# Reshaping a minibinder against a bacterial FAS1 protein

Our target was a bacterial FAS1 domain-containing protein.

Target sequence: MFAQISTTTQRLKRTLMLATAAVAFAAMPALAHEHGGKKDIVDTAVAAGQFNTLVTAVTAAGLAETLKGEGPFTVFAPNDAAFAKVPKADLDALLADKEKLTAVLTYHVVPGKLMAADLAGKTSLKTVQGGELMLDTSNGVTVDGAKVISADIETSNGVIHVIDSVVLPK

The site combined a largely hydrophobic helix near the target's N-terminus with a patch of helices, strands and loops further along the chain. Facing it was an 84-residue minibinder with two main helices.

Starting binder: SEEEKEEEKKRNEKIRAILFRILSRLIMQEEVLEELIRELESEEDAEEEEVQEVLEILKRMKYYVEMDKKYVRELIRYYARAAQ

In silico complex, binder last:
Amino acid sequence: MFAQISTTTQRLKRTLMLATAAVAFAAMPALAHEHGGKKDIVDTAVAAGQFNTLVTAVTAAGLAETLKGEGPFTVFAPNDAAFAKVPKADLDALLADKEKLTAVLTYHVVPGKLMAADLAGKTSLKTVQGGELMLDTSNGVTVDGAKVISADIETSNGVIHVIDSVVLPK
Amino acid sequence: SEEEKEEEKKRNEKIRAILFRILSRLIMQEEVLEELIRELESEEDAEEEEVQEVLEILKRMKYYVEMDKKYVRELIRYYARAAQ
């Protein structure tokens, strides 16, 4: 009885302590990783010069303050070539609908700092929007079929992974 | 005035940023709870009464996190309309 209790009981105590800490985590400030440089996600995207449509969309949705804030965030960022694949009428309609634009943009954002190495073993990622990106790491990295073409761009408040197409909430 | 409308828009954007930060933390809490549930359900002793009692506690905690996410998303939508 005592030996059986000590092993299972220790596991359950650890499990409950981790669950309790996770619930209390919301009261703690998030710490940005300093080694990615001093630029946040938004400023990094601006400086790269390949995310002009994304920056315009983030600004139009009023999300710049959010993405410059305390992370950590992982952003799957379509470059301008990825946005060029979206029919112009669809892009114009999206930019005119702030609520839908917010949903699409936050679907590209995953809470936490997930480097490419951290994606191994995962099959999906929960987004800020609420839906899940389907992750495939069997032949390179894809999220909802969009290919990660440049990974692990560290920023002061997160990580950027560049993708070759826009992903849409289901 | 236009200056007053712009100041209200910026205030609402700051409130939305706080709400998205809270939402992000709730999502991360949910992920930890789901992982802990999966770990306990995969163990050989998963059917033991003591383990099942802890699983029920974890699932109840997850339910409350899901409800908090729902309420925070409603607040985000409210301030998105106010930031017009």

All structures and binding effects here came from computation, not measurement. Each mutant was built on, and compared with, the best design so far, which we will call the template.

## 1. Ile27→Leu and Leu36→Met

We began in the binder's first helix. Ile27 lay against target Pro111 and Lys126, and Leu36 against target Thr15, Leu18 and Ala19.

The predicted effect was strongly negative, and the starting design remained the template. No reliable binding arrangement emerged. Both replacements were hydrophobic, so shape may have mattered, but either could have been responsible.

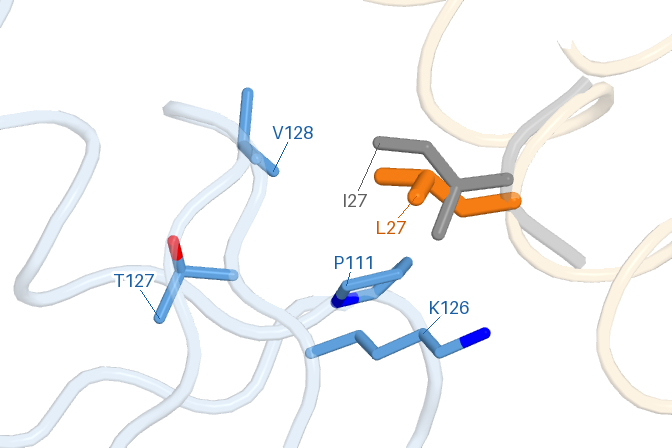
Ile27→Leu near target Pro111 and Lys126, with the old side chain gray, the new one orange and target residues blue. Dashes in these pictures mark polar contacts in a single prediction; some don't hold up in repeat predictions, and the text doesn't count them.

## 2. Ile27→Leu and Gln29→Phe

Here the same replacement, beside target Pro111 and Lys126, had a different companion. Binder Gln29 touched target Ala22 and Val23 and hydrogen-bonded to the Ala22 backbone.

This pair was expected to reduce affinity sharply and was dropped. Again, the binder could not be placed with confidence. Suspicion fell on the shared Leu27, although a bulky phenylalanine might also have fitted poorly.

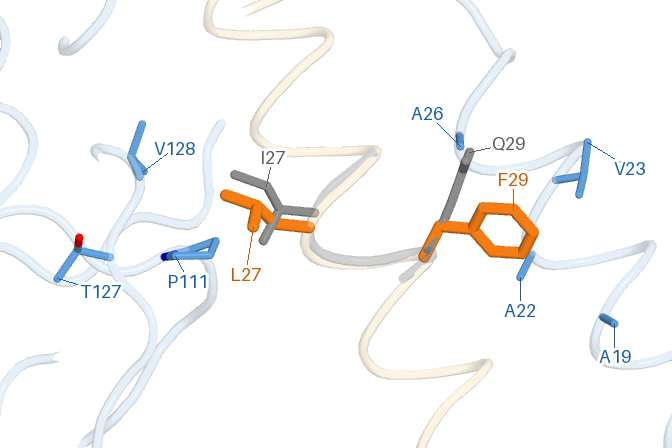
Gln29→Phe and Ile27→Leu, with target Ala22, Val23, Ala26 and Pro111.

## 3. Glu13→Arg and Gln29→Glu

Binder Glu13 only grazed target Gly62 and Glu65, while Gln29 had its contacts with target Ala22 and Val23.

The mutant came out about level in the prediction, so the template stood. Arg13 stayed peripheral, and Glu29 rested against target Val23 and Ala26 without the hydrogen bond. Elsewhere, binder Lys14 gained a backbone hydrogen bond with target Glu65, and binder Arg16 no longer sat near the like charge of target Lys98. Gains and losses may have cancelled.

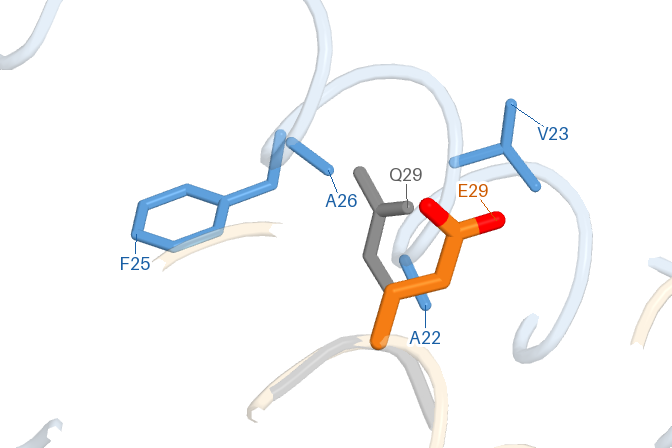
Gln29→Glu beside target Ala22, Val23 and Ala26.

## 4. Phe20→Tyr

Binder Phe20 sat among target Leu63, Thr66, Thr106 and Val128.

Adding a hydroxyl was expected to enhance affinity, and this mutant became the template. Tyr20 kept the same neighbours, while binder Gln29 gained contact with target Ala26. A ring with a polar tip plausibly suited this mix of hydrophobic residues and threonines, though no new hydrogen bond appeared to confirm that.

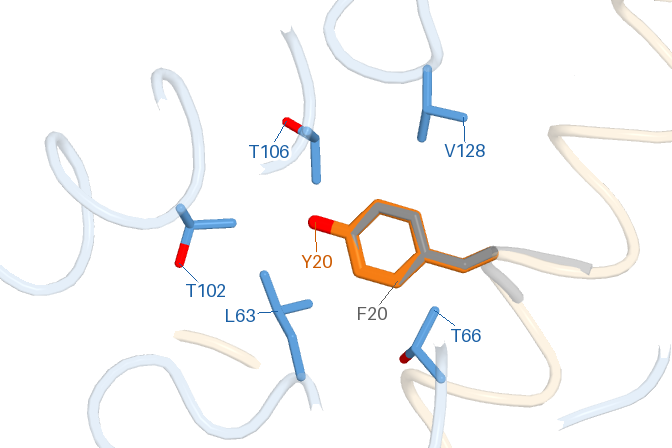
Phe20→Tyr among target Leu63, Thr66, Thr106 and Val128.

## 5. Ser24→Ile and Glu39→Ala

The binder's small Ser24 touched target Pro111, and its Glu39 just reached target Arg14.

The mutant ranked lower in the prediction and was set aside. Ile24 reached target Phe73 and Val128 as well as Pro111, but Ala39 made no lasting contact, and binder Gln29 lost target Ala26. Notice that extra hydrophobic contact was no guarantee of improvement. Isoleucine may have crowded the interface, or the charge at position 39 may have been missed.

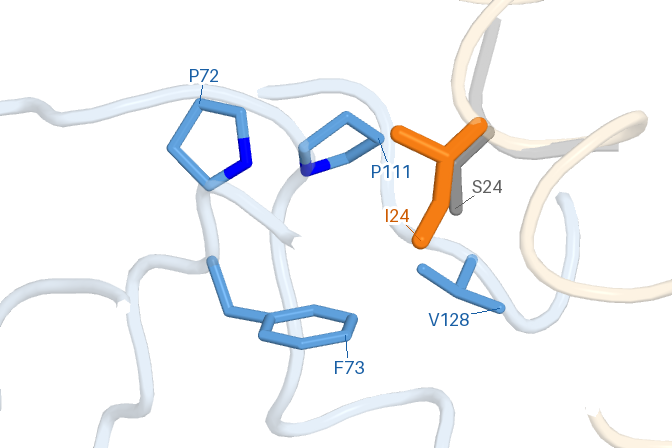
Ser24→Ile near target Phe73, Pro111 and Val128.

## 6. Leu55→Ile

Leu55, in the binder's second helix, had no persistent contact with the target.

Predicted affinity was essentially unchanged, and leucine stayed. Ile55 made no lasting contact either, so this conservative replacement probably left the interface undisturbed.

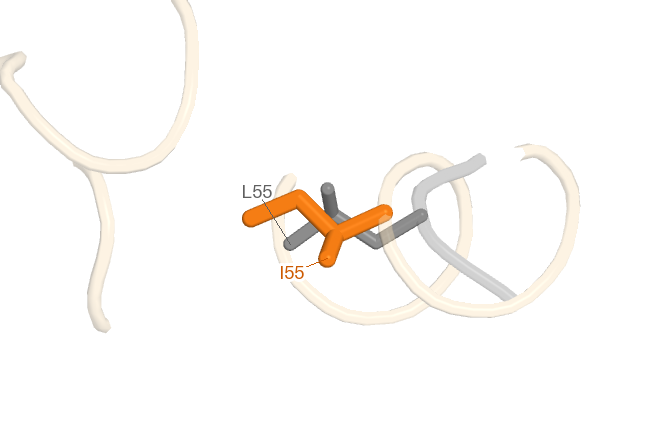
Leu55→Ile, with no target residue close enough to draw.

## 7. Arg73→Gln

From the second helix, binder Arg73 hydrogen-bonded to the backbone of target Val128 and Gln129.

The predicted effect was negative, so arginine was kept. Gln73 merely brushed target Gln129, and the bonds binder Gln29 gained to the backbone of target Ala22 and Val23 did not compensate. Arginine's reach and multiple hydrogen-bond donors likely suited this target loop.

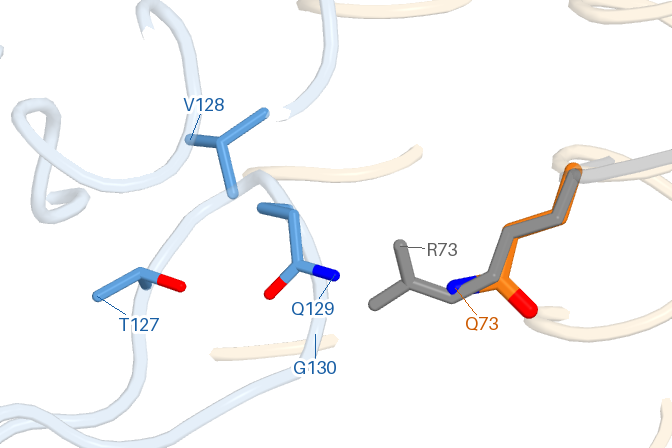
Arg73→Gln beside target Val128 and Gln129.

## 8. Arg25→Tyr and Glu34→Gln

In this template, binder Arg25 leaned on target Ala26, and binder Glu34 formed a salt bridge with target Lys126.

The mutant came out far behind in the prediction and was discarded. Tyr25 still touched Ala26, but Gln34 disengaged, and binder Glu30 took over the bridge. Binder Ile27 lost target Lys126, while binder Leu33 and Met61 lost target Ala19. Removing either charge, or adding the ring, may have shifted the helices.

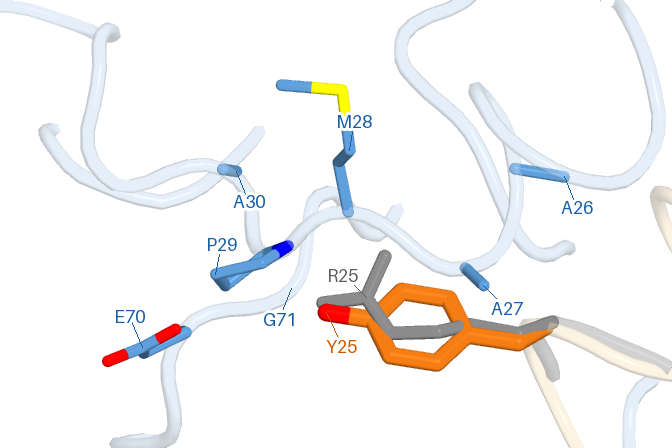
Arg25→Tyr near target Ala26, Met28 and Glu70.

## 9. Arg21→Gln and Ile57→Leu

Binder Arg21 now rested against target Ala30 and Glu70, without the salt bridge to Glu70 it had made at the start. Binder Ile57 skimmed target Leu16.

This pair came out ahead in the prediction, and both replacements entered the template. Gln21 touched target Gly71 and hydrogen-bonded to its backbone, while Leu57 remained marginal. An amide suits exposed loop backbone, making Gln21 a plausible contributor, but neither replacement was tested alone.

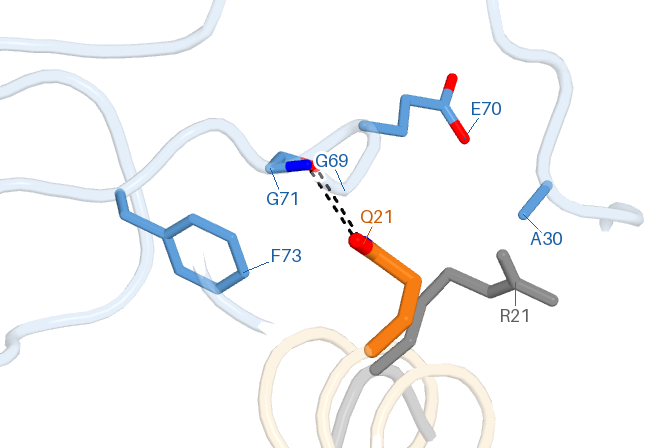
Arg21→Gln near target Ala30, Glu70 and Gly71.

## 10. Ser24→Pro and Gln84→Asn

We returned to binder Ser24, against target Pro111. The binder's terminal Gln84 made only glancing contact with target Lys98.

Expected affinity fell steeply, and neither replacement was kept. No dependable complex was obtained. Proline lacks the backbone hydrogen-bond donor that a helix needs, so distortion of the first helix seemed the likelier cause.

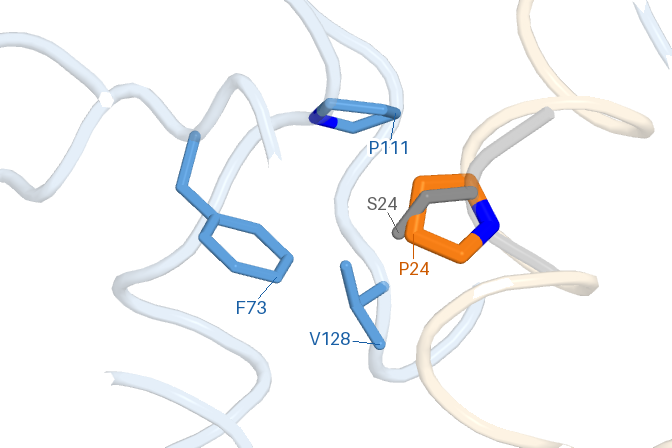
Ser24→Pro near target Phe73, Pro111 and Val128.

## 11. Arg25→Gln and Arg73→Ile

Binder Arg25 now touched target Ala26, hydrogen-bonded to the backbone of target Met28 and formed a salt bridge with target Glu70. Binder Arg73 held the backbone of target Val128 and Gln129.

The mutant ranked far lower in the prediction, and both arginines stayed. Its position on the target was uncertain. Polar anchors had probably been removed from both helices, consistent with the earlier setbacks at these positions.

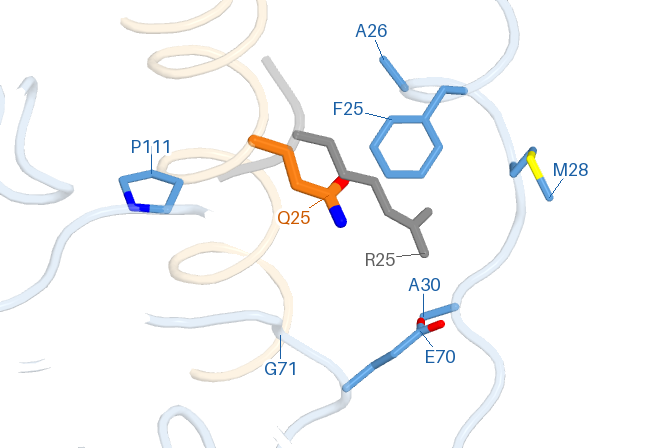
Arg25→Gln laid onto the earlier design's pose, near target Ala26, Met28 and Glu70.

## 12. Leu40→Asp and Asp45→His

Binder Leu40 lay against target Leu12 and Thr15. In the binder's connecting loop, Asp45 hydrogen-bonded to target Thr8 and formed a salt bridge with target Arg11.

The predicted effect was roughly neutral, leaving the template in place. Asp40 only grazed the leucine's former partners, and His45 touched target Gln4. Binder Arg25 lost contact with target Ala26, as did binder Met28 with target Phe25. These losses did not explain the level result, though this end of the interface may be forgiving.

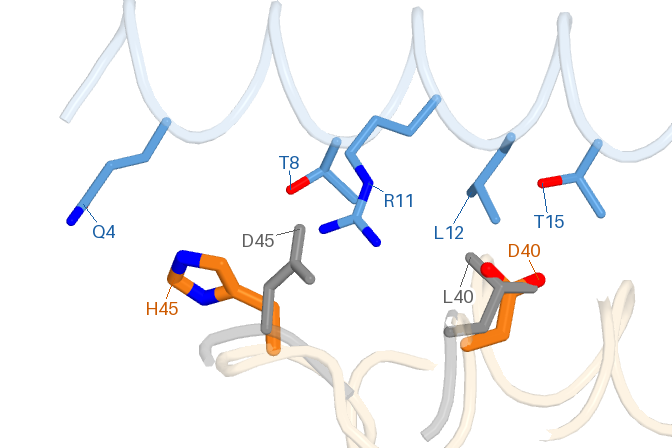
Leu40→Asp and Asp45→His near target Gln4, Thr8, Arg11, Leu12 and Thr15.

## 13. Val54→Leu

Binder Val54 nestled against target Leu12 and Leu16.

The prediction showed no clear difference, and valine was retained. Leu54 touched target Leu12 and Thr15, while binder Leu40 lost Leu12. The larger side chain apparently redistributed hydrophobic contact without improving it.

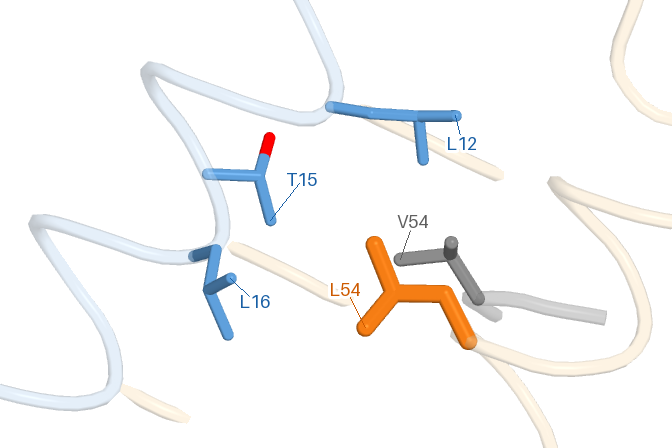
Val54→Leu beside target Leu12, Thr15 and Leu16.

## 14. Ile27→Arg and Leu40→Phe

Binder Ile27 bordered target Pro111 and Lys126, and binder Leu40 bordered target Leu12 and Thr15.

Together, the replacements were expected to reduce affinity greatly, so the template held. No convincing complex formed. Arginine would have put positive charge beside target Lys126, and every mutant lacking Ile27 had fared badly. Still, phenylalanine might have been too bulky where the smaller aspartate was tolerated.

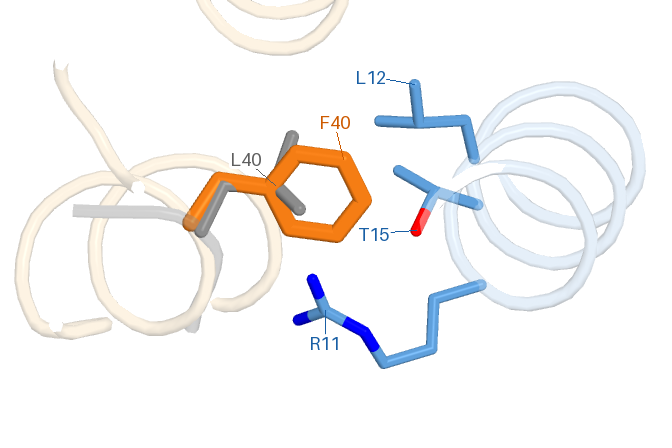
Leu40→Phe laid onto the earlier design's pose, near target Arg11, Leu12 and Thr15.

## 15. Asp68→Glu and Ala83→Asn

Neither Asp68 nor Ala83, both in the binder's second helix, made lasting contact with the target.

The predicted effect was positive, and both replacements were carried forward. The new residues also lacked steady target contacts, so the interface offered no explanation. Glutamate favors helices more than aspartate does, which might have steadied the binder, but it was not tested alone.

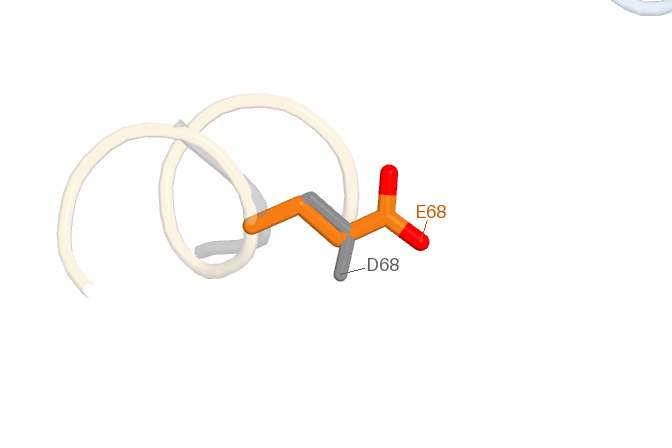
Asp68→Glu, with no target residue near enough to show.

## What the target wanted

The best design carried Phe20→Tyr, Arg21→Gln, Ile57→Leu, Asp68→Glu and Ala83→Asn. It ranked far higher than the start in the prediction, with a confidently modelled interface.

Final binder: SEEEKEEEKKRNEKIRAILYQILSRLIMQEEVLEELIRELESEEDAEEEEVQEVLELLKRMKYYVEMEKKYVRELIRYYARANQ

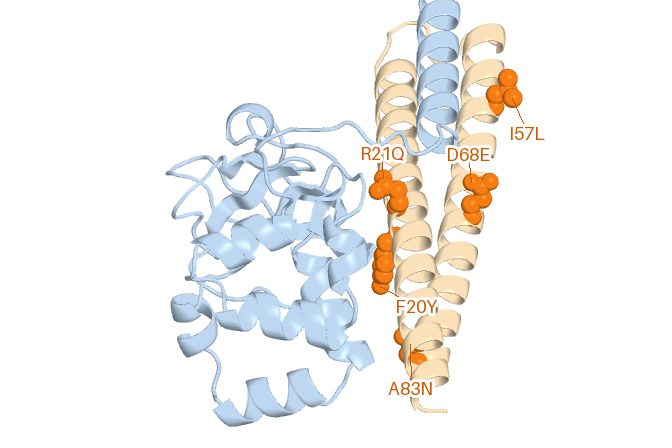
The final complex, with the target pale blue, the binder pale orange and side chains that differ from the start as orange spheres.

The clearest lessons came from single replacements. The predictions favored tyrosine over phenylalanine at binder position 20, among target Leu63, Thr66, Thr106 and Val128. They also favored arginine at 73, reaching the backbone of target Val128 and Gln129.

Paired replacements gave more tentative support to a small serine at 24 and isoleucine at 27 beside target Pro111, glutamine at 21 against target Gly71, arginine at 25 facing target Glu70, and glutamate at 34 facing target Lys126. Binder Val32, Leu36, Val54 and Met61 supplied hydrophobic cover for the target's N-terminal helix, where added bulk brought no predicted gain.

Above all, the predictions argued against proline in the middle of the first helix, replacing Ile27, and stripping away the arginines and glutamate that anchored the binder to the target.